# Designing an antibody Fv against a PEGA domain-containing protein

The target is a PEGA domain-containing protein from a Gemmatimonadota bacterium. The site lies mostly on its strands, where hydrophobic side chains and glycines sit among polar and charged residues.

Target sequence: MSLRRSIKTAALLGIALLAGCGSKQKVSVRTDPIGAEVYMQRRGELEINAKVKGIPGRITANAFEEDFRLIGNAPVEYEFDLSEKDVGIDTPEGSGNIVRHYKEGTIRVERAGYESVVRPVYFSGGTVSLTITLVPLSED

Starting Fv: VH: QVQLVQSGSELKKPGASVKVSCKASEYTFTDYFINWVKQAPGQGFEWMGWIYPKLEVTTYAQGFTGRFVFSLDTSVSTAYLQISSLKAEDTATYYCANDFFGPSDYWGQGTTVTVSS VL: DVVMTQTPPSLPVNPGEPASISCRSSQSVPNNFFFGSLHWYLQKPGQSPQLLIYKASDRASGVPDRFSGSGSGTDFTLKISWVEAEDVGVYFCSQYRALRTTFGGGTKLEIK

Backbone model:
Amino acid sequence: MSLRRSIKTAALLGIALLAGCGSKQKVSVRTDPIGAEVYMQRRGELEINAKVKGIPGRITANAFEEDFRLIGNAPVEYEFDLSEKDVGIDTPEGSGNIVRHYKEGTIRVERAGYESVVRPVYFSGGTVSLTITLVPLSED
Amino acid sequence: QVQLVQSGSELKKPGASVKVSCKASEYTFTDYFINWVKQAPGQGFEWMGWIYPKLEVTTYAQGFTGRFVFSLDTSVSTAYLQISSLKAEDTATYYCANDFFGPSDYWGQGTTVTVSS
Amino acid sequence: DVVMTQTPPSLPVNPGEPASISCRSSQSVPNNFFFGSLHWYLQKPGQSPQLLIYKASDRASGVPDRFSGSGSGTDFTLKISWVEAEDVGVYFCSQYRALRTTFGGGTKLEIK
């Protein structure tokens, strides 16, 4: 039996468009030497918008985090919306959607033969820029 | 019938790592949260958090925000719990369980991790 | 966080007798599926937990009518109309709220 459900994501997109002006984040990472793999993990808060048995409601849930994802090889720029409305859910009990609100993240930089670098980043819109000098691993 | 099948029990030394798998079948993997739950010997349950495959986002309970990592391989409908820098206090049976804004309907059979010298 | 207080911690009972287990939440439970729900589980010896009751009073698939849940607000009860030998194990209440789960301490049901 399939448990898949179809979802409509209407009205709130209009609200997000109005509230979304100036709500983009860009992360720029440069390394020396160039070409290091750059991974990013984003973290934030979930907002759930739901209608259960005809009664609408909204919950701001606790913090969430994503897996680290490769965003490219340095130099790299990665741009995303600070708020992302996701495909919602429709069930016999009700319907709803999830909105991710990104607040902060972690950059991890890796290159064979070099020590990994981990740096926190905070999202407030605009551009966050990192310049990282990699340290070679000791060879014996 | 919905199934969550976990990897086999493991004996580990302190400081090692372990990766527990939880393979889902007979339902759309991305539609459901996968929760991880710890049950230490002779104790009740501690909710460790969840991963949501549709969005690939996680939430960790307080106390499980460091050495514990949830991950996915959606191509094989499998969730993973990785525990690094294992300590004796990590000795427990770990369960995966699915849910969708409600009760955990289906639980894996449990994976016992024993950490001893 | 929500605190779930479950009583009694141990419940010896003769076969055929009724049993009652209490669960109290530190916060009111609305019992809707997005905003907070009270559930009951049974873990039989050597097994993983199985869902018995969800949203305080709804029986999960395959659960006999002798199991019933009741309550509202902060006080909830699981009742077994008559206990059978297969009912031995540890019963847990839990609350799902704001994407987080909290478990009660458990009630070990034993045959006298």

All structures and binding effects here come from computation, not from measurement. Numbering is sequential along each chain, and each round mutates the current lead, the best design so far.

## The CDR1 and CDR3 loops and the CDR-H2 strand

Q: In round 1, do heavy-chain Thr28Trp and light-chain Leu99Phe give stronger binding than the starting design?

A: No, predicted binding weakens sharply. Heavy-chain Thr28 in CDR-H1 has no steady target contact, while light-chain Leu99 in CDR-L3 rests against target Ile48 and Ala61. The variant cannot be placed reliably. A ring may crowd the leucine's spot, but neither mutation is tested alone.

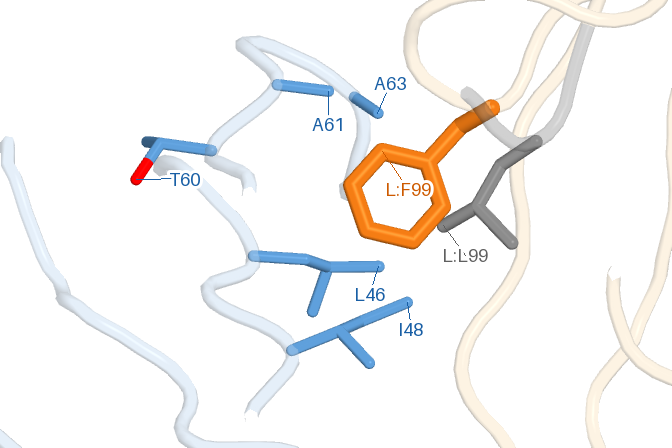
Light-chain Leu99Phe, with the old side chain gray, the new one orange, and target residues including Ile48 and Ala61 blue. In every panel, a dashed line is a polar contact in that particular model; the description keeps to bonds found in a majority of the models.

Q: In round 2, what does heavy-chain Tyr32Ile do to binding?

A: Predicted binding is about the same, and the mutation is not kept. Neither side chain at this CDR-H1 position touches the target consistently. Heavy-chain Phe100 loses target Ile89 and Thr91, and heavy-chain Phe101 loses target Ile48, which suggests those contacts are dispensable here.

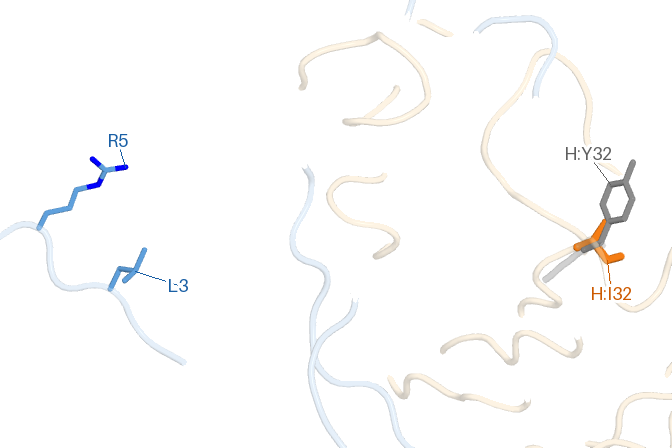
Heavy-chain Tyr32Ile with target Leu3 and Arg5.

Q: Following light-chain Phe34Arg in round 3, how does the Fv compare with the current lead?

A: It is predicted to bind far worse. The CDR-L1 phenylalanine lies against target Ala50 and Val52, and with arginine no dependable pose emerges. These nonpolar partners probably offer little to compensate for burying a charge.

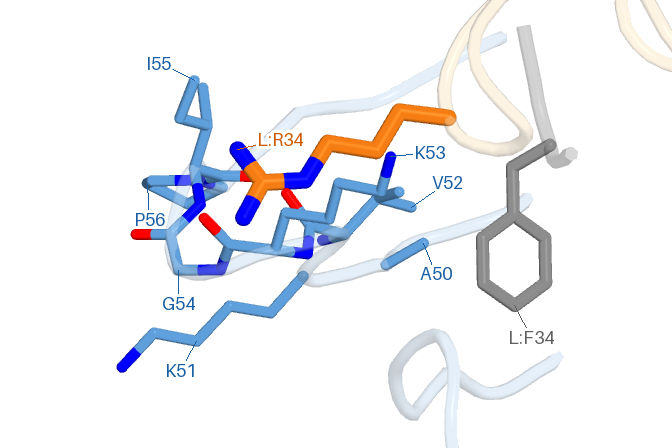
Light-chain Phe34Arg, overlaid on the earlier pose, with target Ala50, Lys51 and Val52.

Q: In round 4, do heavy-chain Thr58Ser and Phe100Pro weaken or strengthen the grip on the target?

A: They strengthen the predicted grip, and both enter the current lead. In CDR-H2, heavy-chain Ser58 keeps the backbone-to-backbone hydrogen bond with target Glu65, though threonine's additional bond disappears. In CDR-H3, proline gives up the phenylalanine's packing against target Ile89 and Thr91.

The pose shifts: light-chain Phe34 takes up those same partners, light-chain Phe33 reaches target Pro92, and heavy-chain Phe101 leaves target Ile48. The gain may come from CDR-L1 settling in, but neither mutation can be credited separately.

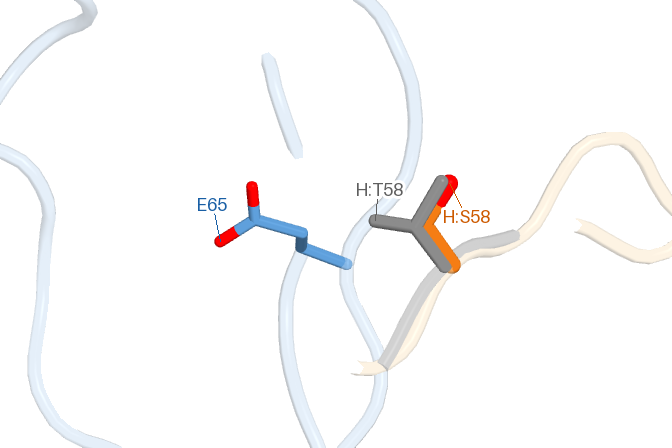
Heavy-chain Thr58Ser beside target Glu65, with the old binder overlaid on the new pose.

Q: In round 5, do light-chain Phe35Leu and Leu99Trp give stronger binding than the current lead?

A: No, modelled binding is much weaker. Light-chain Phe35 in CDR-L1 covers target Gly57, Arg58 and Ile59, and light-chain Leu99 meets target Ile48. The variant has no convincing pose. As in round 1, an aromatic replacement for this leucine accompanies a large loss, although removing the CDR-L1 ring could also be responsible.

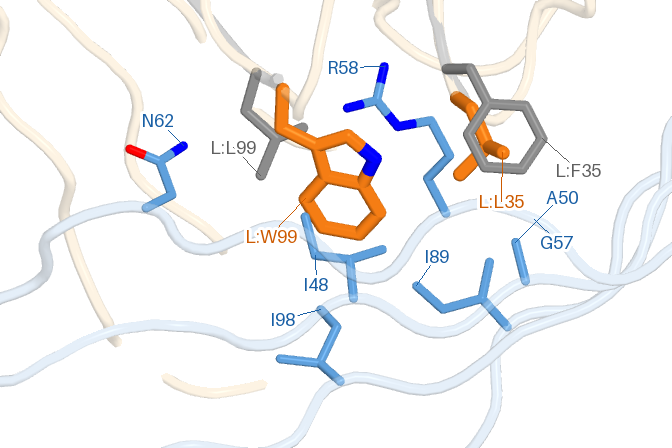
Light-chain Phe35Leu and Leu99Trp with target Ile48, Gly57 and Arg58.

## The CDR-H2 and CDR-L1 surfaces

Q: In round 6, what effect do heavy-chain Pro53Arg and Glu56Gly have on binding?

A: Predicted binding becomes weaker. Neither proline nor arginine holds a target contact. Heavy-chain Glu56 forms a salt bridge with target Arg69, whereas glycine only brushes target Glu65. Heavy-chain Tyr32 and Tyr52 gain packing, but light-chain Phe33 loses target Thr91 and Pro92. The missing charge pair or a more flexible CDR-H2 could explain the decline.

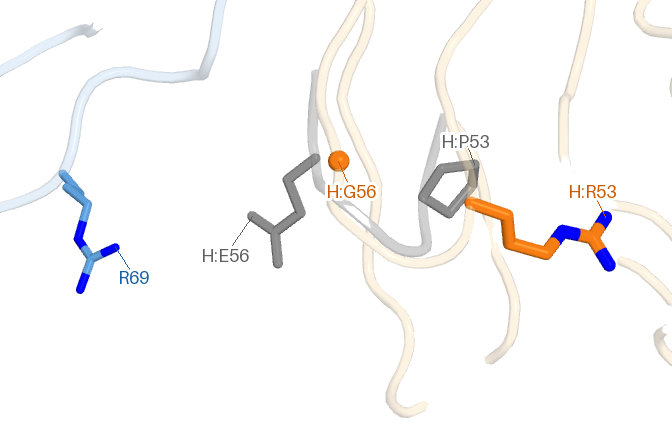
Heavy-chain Glu56Gly and Pro53Arg with target Arg69.

Q: After heavy-chain Lys54Gln in round 7, how does the Fv compare with the current lead?

A: It is expected to bind much worse. The CDR-H2 lysine grazes target Val87 and Gly88, while glutamine grazes target Arg4 in a shifted pose. Light-chain Phe33, Phe34 and Phe35 lose target Pro92, Ser95 and Arg58, respectively. Lysine's length or charge may help orient the Fv, though its faint contacts alone do not explain so large a loss.

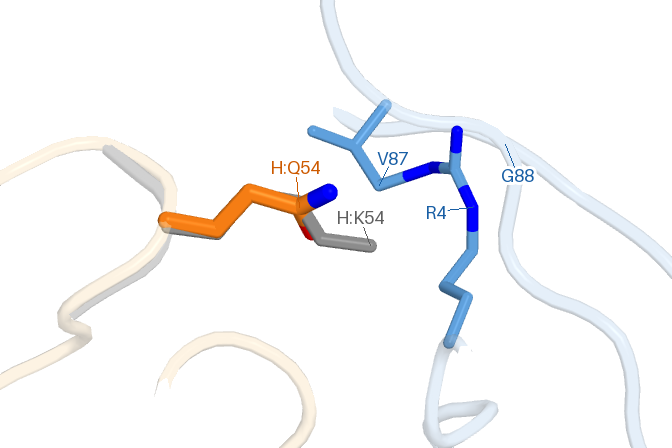
Heavy-chain Lys54Gln with target Arg4, Val87 and Gly88.

Q: In round 8, does light-chain Phe34Asn loosen or tighten the grip?

A: It loosens the predicted grip greatly. The ring now touches target Ala50, Ile89, Thr91 and the stretch from Gly94 to Gly96, where glycines leave the backbone accessible to a flat side chain. The asparagine variant cannot be positioned with confidence. With both a long charged residue and a small polar one faring badly, this spot appears to need a broad hydrophobic surface.

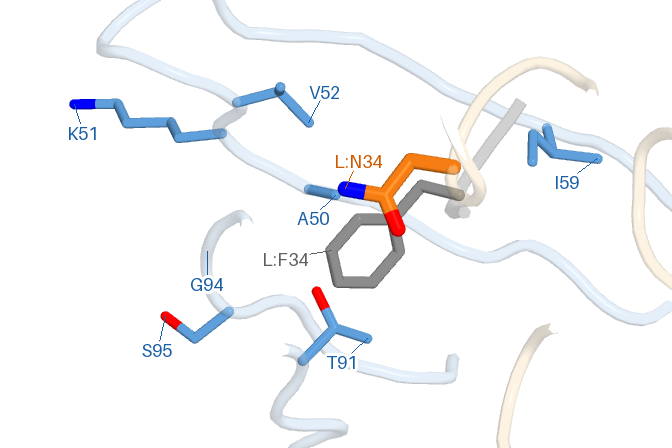
Light-chain Phe34Asn, overlaid on the earlier pose, with target Ala50, Thr91, Gly94 and Ser95.

Q: In round 9, do heavy-chain Trp50Asp and light-chain Asn32Ser bring stronger binding than the current lead?

A: No, computed binding falls steeply. Heavy-chain Trp50 in CDR-H2 presses against target Leu46, while light-chain Asn32 in CDR-L1 only skims target Val52 and Glu93. No reliable complex emerges. Swapping a large ring for a small acid beside leucine seems the likelier cause, but the pair is not separated.

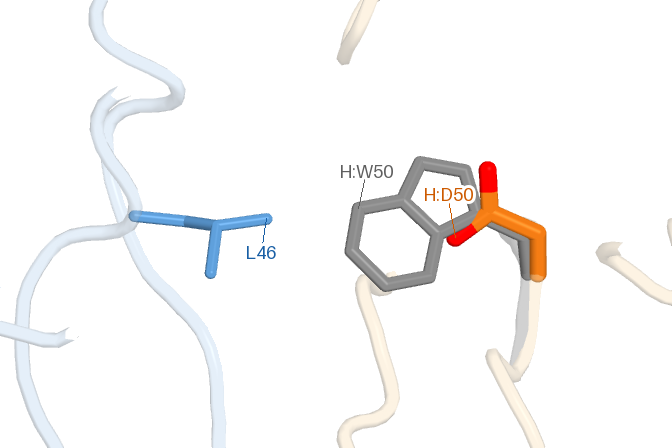
Heavy-chain Trp50Asp, overlaid on the earlier pose, with target Leu46.

## Along CDR-H2

Q: In round 10, what do heavy-chain Tyr52Ile and Thr59Val do to binding?

A: Modelled binding becomes weaker. Isoleucine, like the tyrosine, makes only glancing contact with target Ile98. Heavy-chain Thr59 hydrogen-bonds to the backbone of target Ala63, whereas valine, similar in shape but lacking the hydroxyl, leans on target Phe64. The pose moves, and light-chain Phe33 loses target Pro92. Either the lost bond or the lost ring could matter.

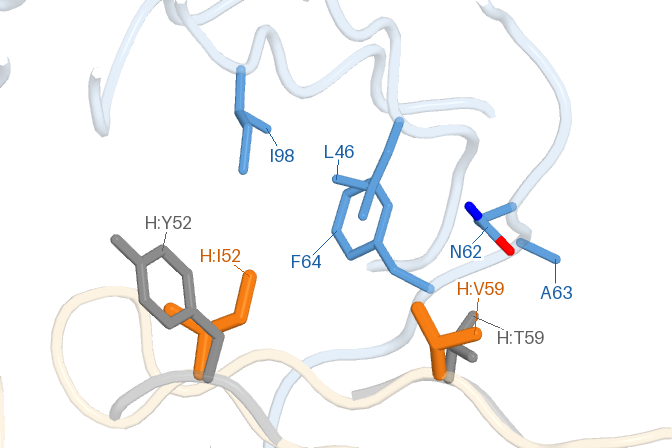
Heavy-chain Thr59Val and Tyr52Ile near target Ala63, Phe64 and Ile98, with the old binder overlaid on the new pose.

Q: Following heavy-chain Ser58Glu in round 11, how does the Fv compare with the current lead?

A: It is predicted to bind far worse. The serine pairs its backbone with that of target Glu65, and the glutamate variant has no trustworthy pose. Target Glu65, Glu66 and Asp67 form an acidic run, which plausibly accepts neutral serine or threonine but repels another acid.

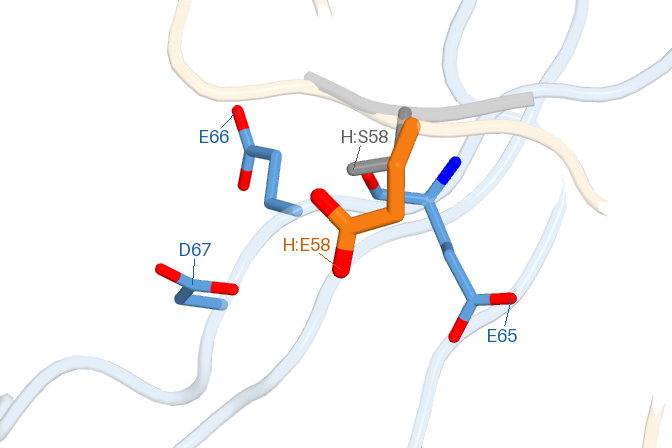
Heavy-chain Ser58Glu with target Glu65, Glu66 and Asp67.

Q: In round 12, does heavy-chain Leu55Asp weaken or strengthen the grip?

A: It weakens the predicted grip severely. Leucine nestles against target Asp86 and Arg100, a reminder that charged residues also offer carbon atoms for packing. With aspartate, the placement becomes uncertain. Lost nonpolar surface and repulsion from target Asp86 probably outweigh any attraction to the arginine.

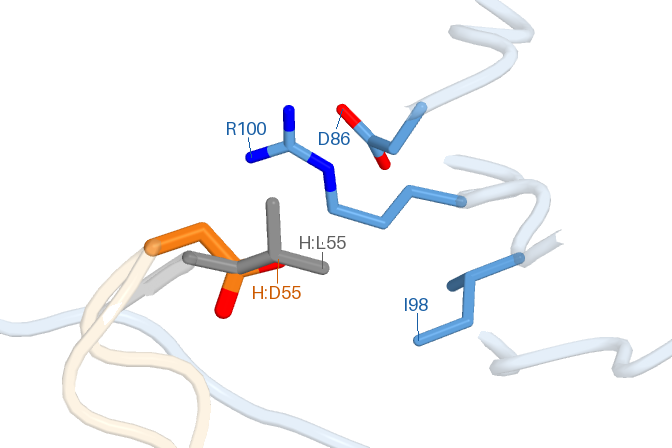
Heavy-chain Leu55Asp, overlaid on the earlier pose, with target Asp86, Ile98 and Arg100.

Q: In round 13, does heavy-chain Tyr52Val give stronger binding than the current lead?

A: No, predicted binding weakens. Tyrosine lightly touches target Ile98, while valine has no lasting contact. Heavy-chain Thr59 gains target Asn62, but heavy-chain Leu55 loses target Arg100 and light-chain Phe33 loses target Pro92. The ring may support the surrounding interface better than a smaller branched residue, which also fits round 10.

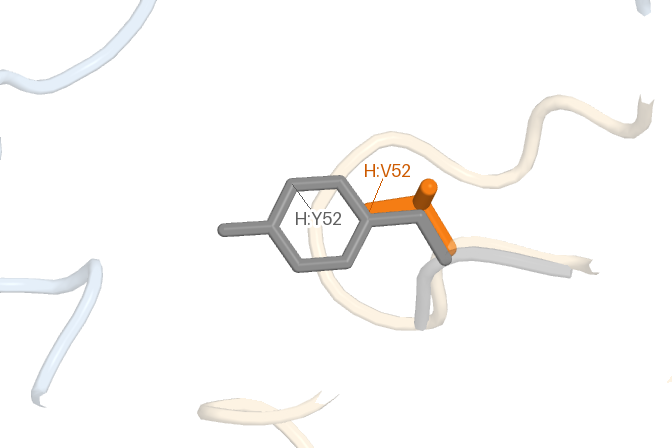
Heavy-chain Tyr52Val, with the old binder overlaid on the new pose and no target residue close enough to draw.

## CDR-H3 and the CDR-H2 tip

Q: In round 14, what consequence does heavy-chain Pro103Ser have for binding?

A: Predicted binding becomes stronger, and the mutation joins the current lead. Neither residue at this CDR-H3 position contacts the target steadily, but the pose shifts. Heavy-chain Lys54 now hydrogen-bonds to the backbone of target Gly88, and heavy-chain Phe101 and light-chain Phe34 reach target Ile48. Light-chain Phe33 gives up target Thr91 and Glu93, and light-chain Phe34 leaves target Ile89. Releasing proline's backbone constraint may let the loops seat better.

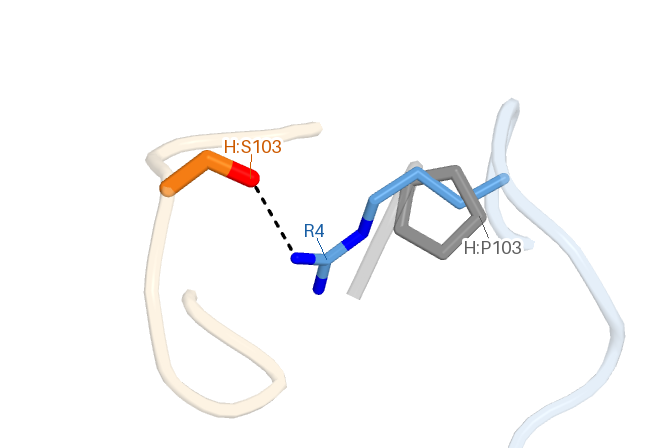
Heavy-chain Pro103Ser and target Arg4, with the old binder overlaid on the new pose.

Q: With heavy-chain Lys54Gln made on this background in round 15, how does the Fv compare with the current lead?

A: It is again predicted to bind far worse. The hydrogen bond to target Gly88 gives way to a faint touch on target Val87. Heavy-chain Phe101 loses target Thr91 and light-chain Phe33 loses target Pro92, although the neighbouring CDR-L1 rings pick up some contacts. Large losses on both backgrounds suggest that a neutral amide cannot replace lysine's reach and charge.

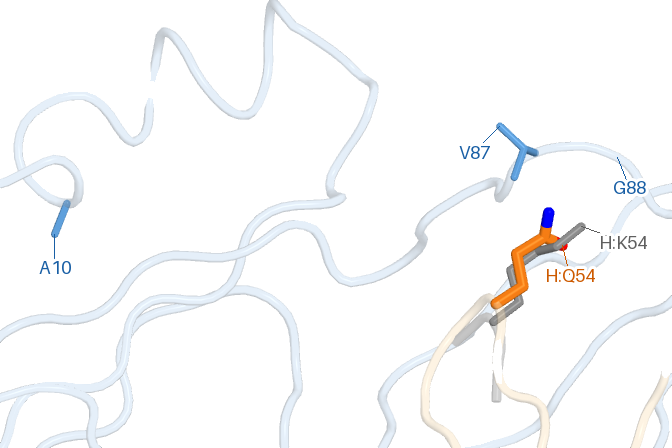
Heavy-chain Lys54Gln with target Ala10, Val87 and Gly88.

Q: In round 16, does heavy-chain Asp99Trp loosen or tighten the grip?

A: It tightens the predicted grip and is kept. Neither side chain at this CDR-H3 position has a stable target contact. Light-chain Phe33 regains target Thr91 and Glu93, and light-chain Phe34 regains target Ile89 while leaving target Asn49 and Gly57. Heavy-chain Leu55 loses target Ile98. Tryptophan may brace the loops from within the Fv, but the contacts do not establish a mechanism.

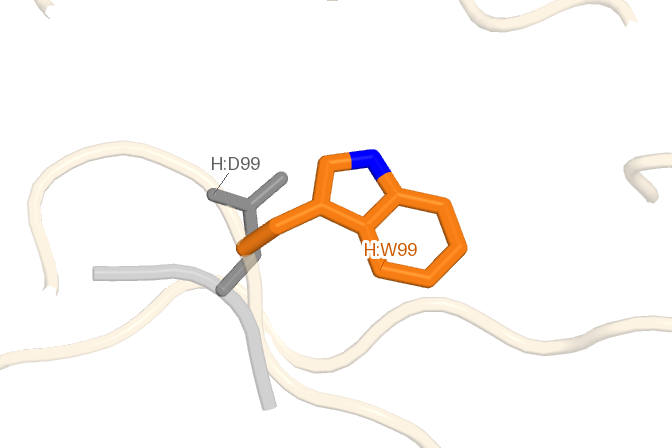
Heavy-chain Asp99Trp, with no target residue close enough to draw.

## The whole interface

The best design comes from round 16 and carries heavy-chain Thr58Ser, Asp99Trp, Phe100Pro and Pro103Ser. It is predicted to bind far better than the start, with a confidently modelled interface.

Final Fv: VH: QVQLVQSGSELKKPGASVKVSCKASEYTFTDYFINWVKQAPGQGFEWMGWIYPKLEVSTYAQGFTGRFVFSLDTSVSTAYLQISSLKAEDTATYYCANWPFGSSDYWGQGTTVTVSS VL: DVVMTQTPPSLPVNPGEPASISCRSSQSVPNNFFFGSLHWYLQKPGQSPQLLIYKASDRASGVPDRFSGSGSGTDFTLKISWVEAEDVGVYFCSQYRALRTTFGGGTKLEIK

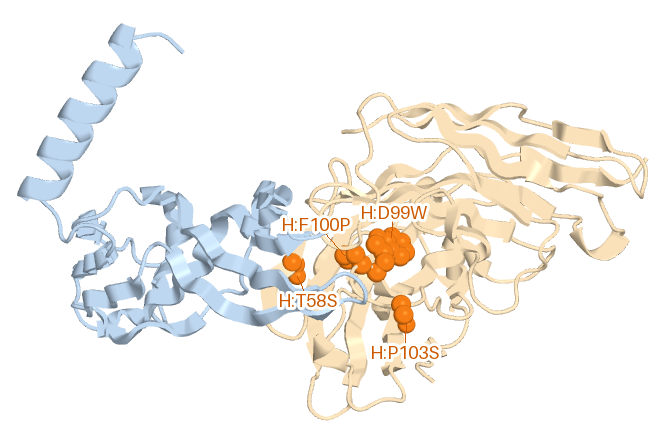
The final complex, with the target pale blue, the binder pale orange and the side chains that differ from the start as orange spheres.

On the light chain, the predictions favor an aromatic CDR-L1. The clearest case is light-chain Phe34, whose ring spans target Ile48, Ala50, Val52, Ile89 and the glycine-rich strand, so avoid charged or small polar replacements. Light-chain Phe33 meets target Thr91 through Glu93 but is never mutated. Light-chain Phe35 and Leu99 look worth keeping, although their evidence comes from paired mutations.

In CDR-H2, the predictions favor heavy-chain Tyr52 near target Ile98, heavy-chain Lys54 near target Val87, and nonpolar heavy-chain Leu55 against target Asp86 and Arg100. A small neutral residue suits heavy-chain position 58, which pairs with the backbone of target Glu65. Avoid acids at heavy-chain positions 55 and 58. Paired mutations lend more tentative support to heavy-chain Trp50, Glu56 and Thr59.

In CDR-H3, the predictions favor heavy-chain Trp99 and Ser103, along with Pro100 as tested together with Ser58. None of these CDR-H3 residues touches the target steadily, so their likely role is to help heavy-chain Phe101 and the CDR-L1 rings settle onto the target's hydrophobic strands.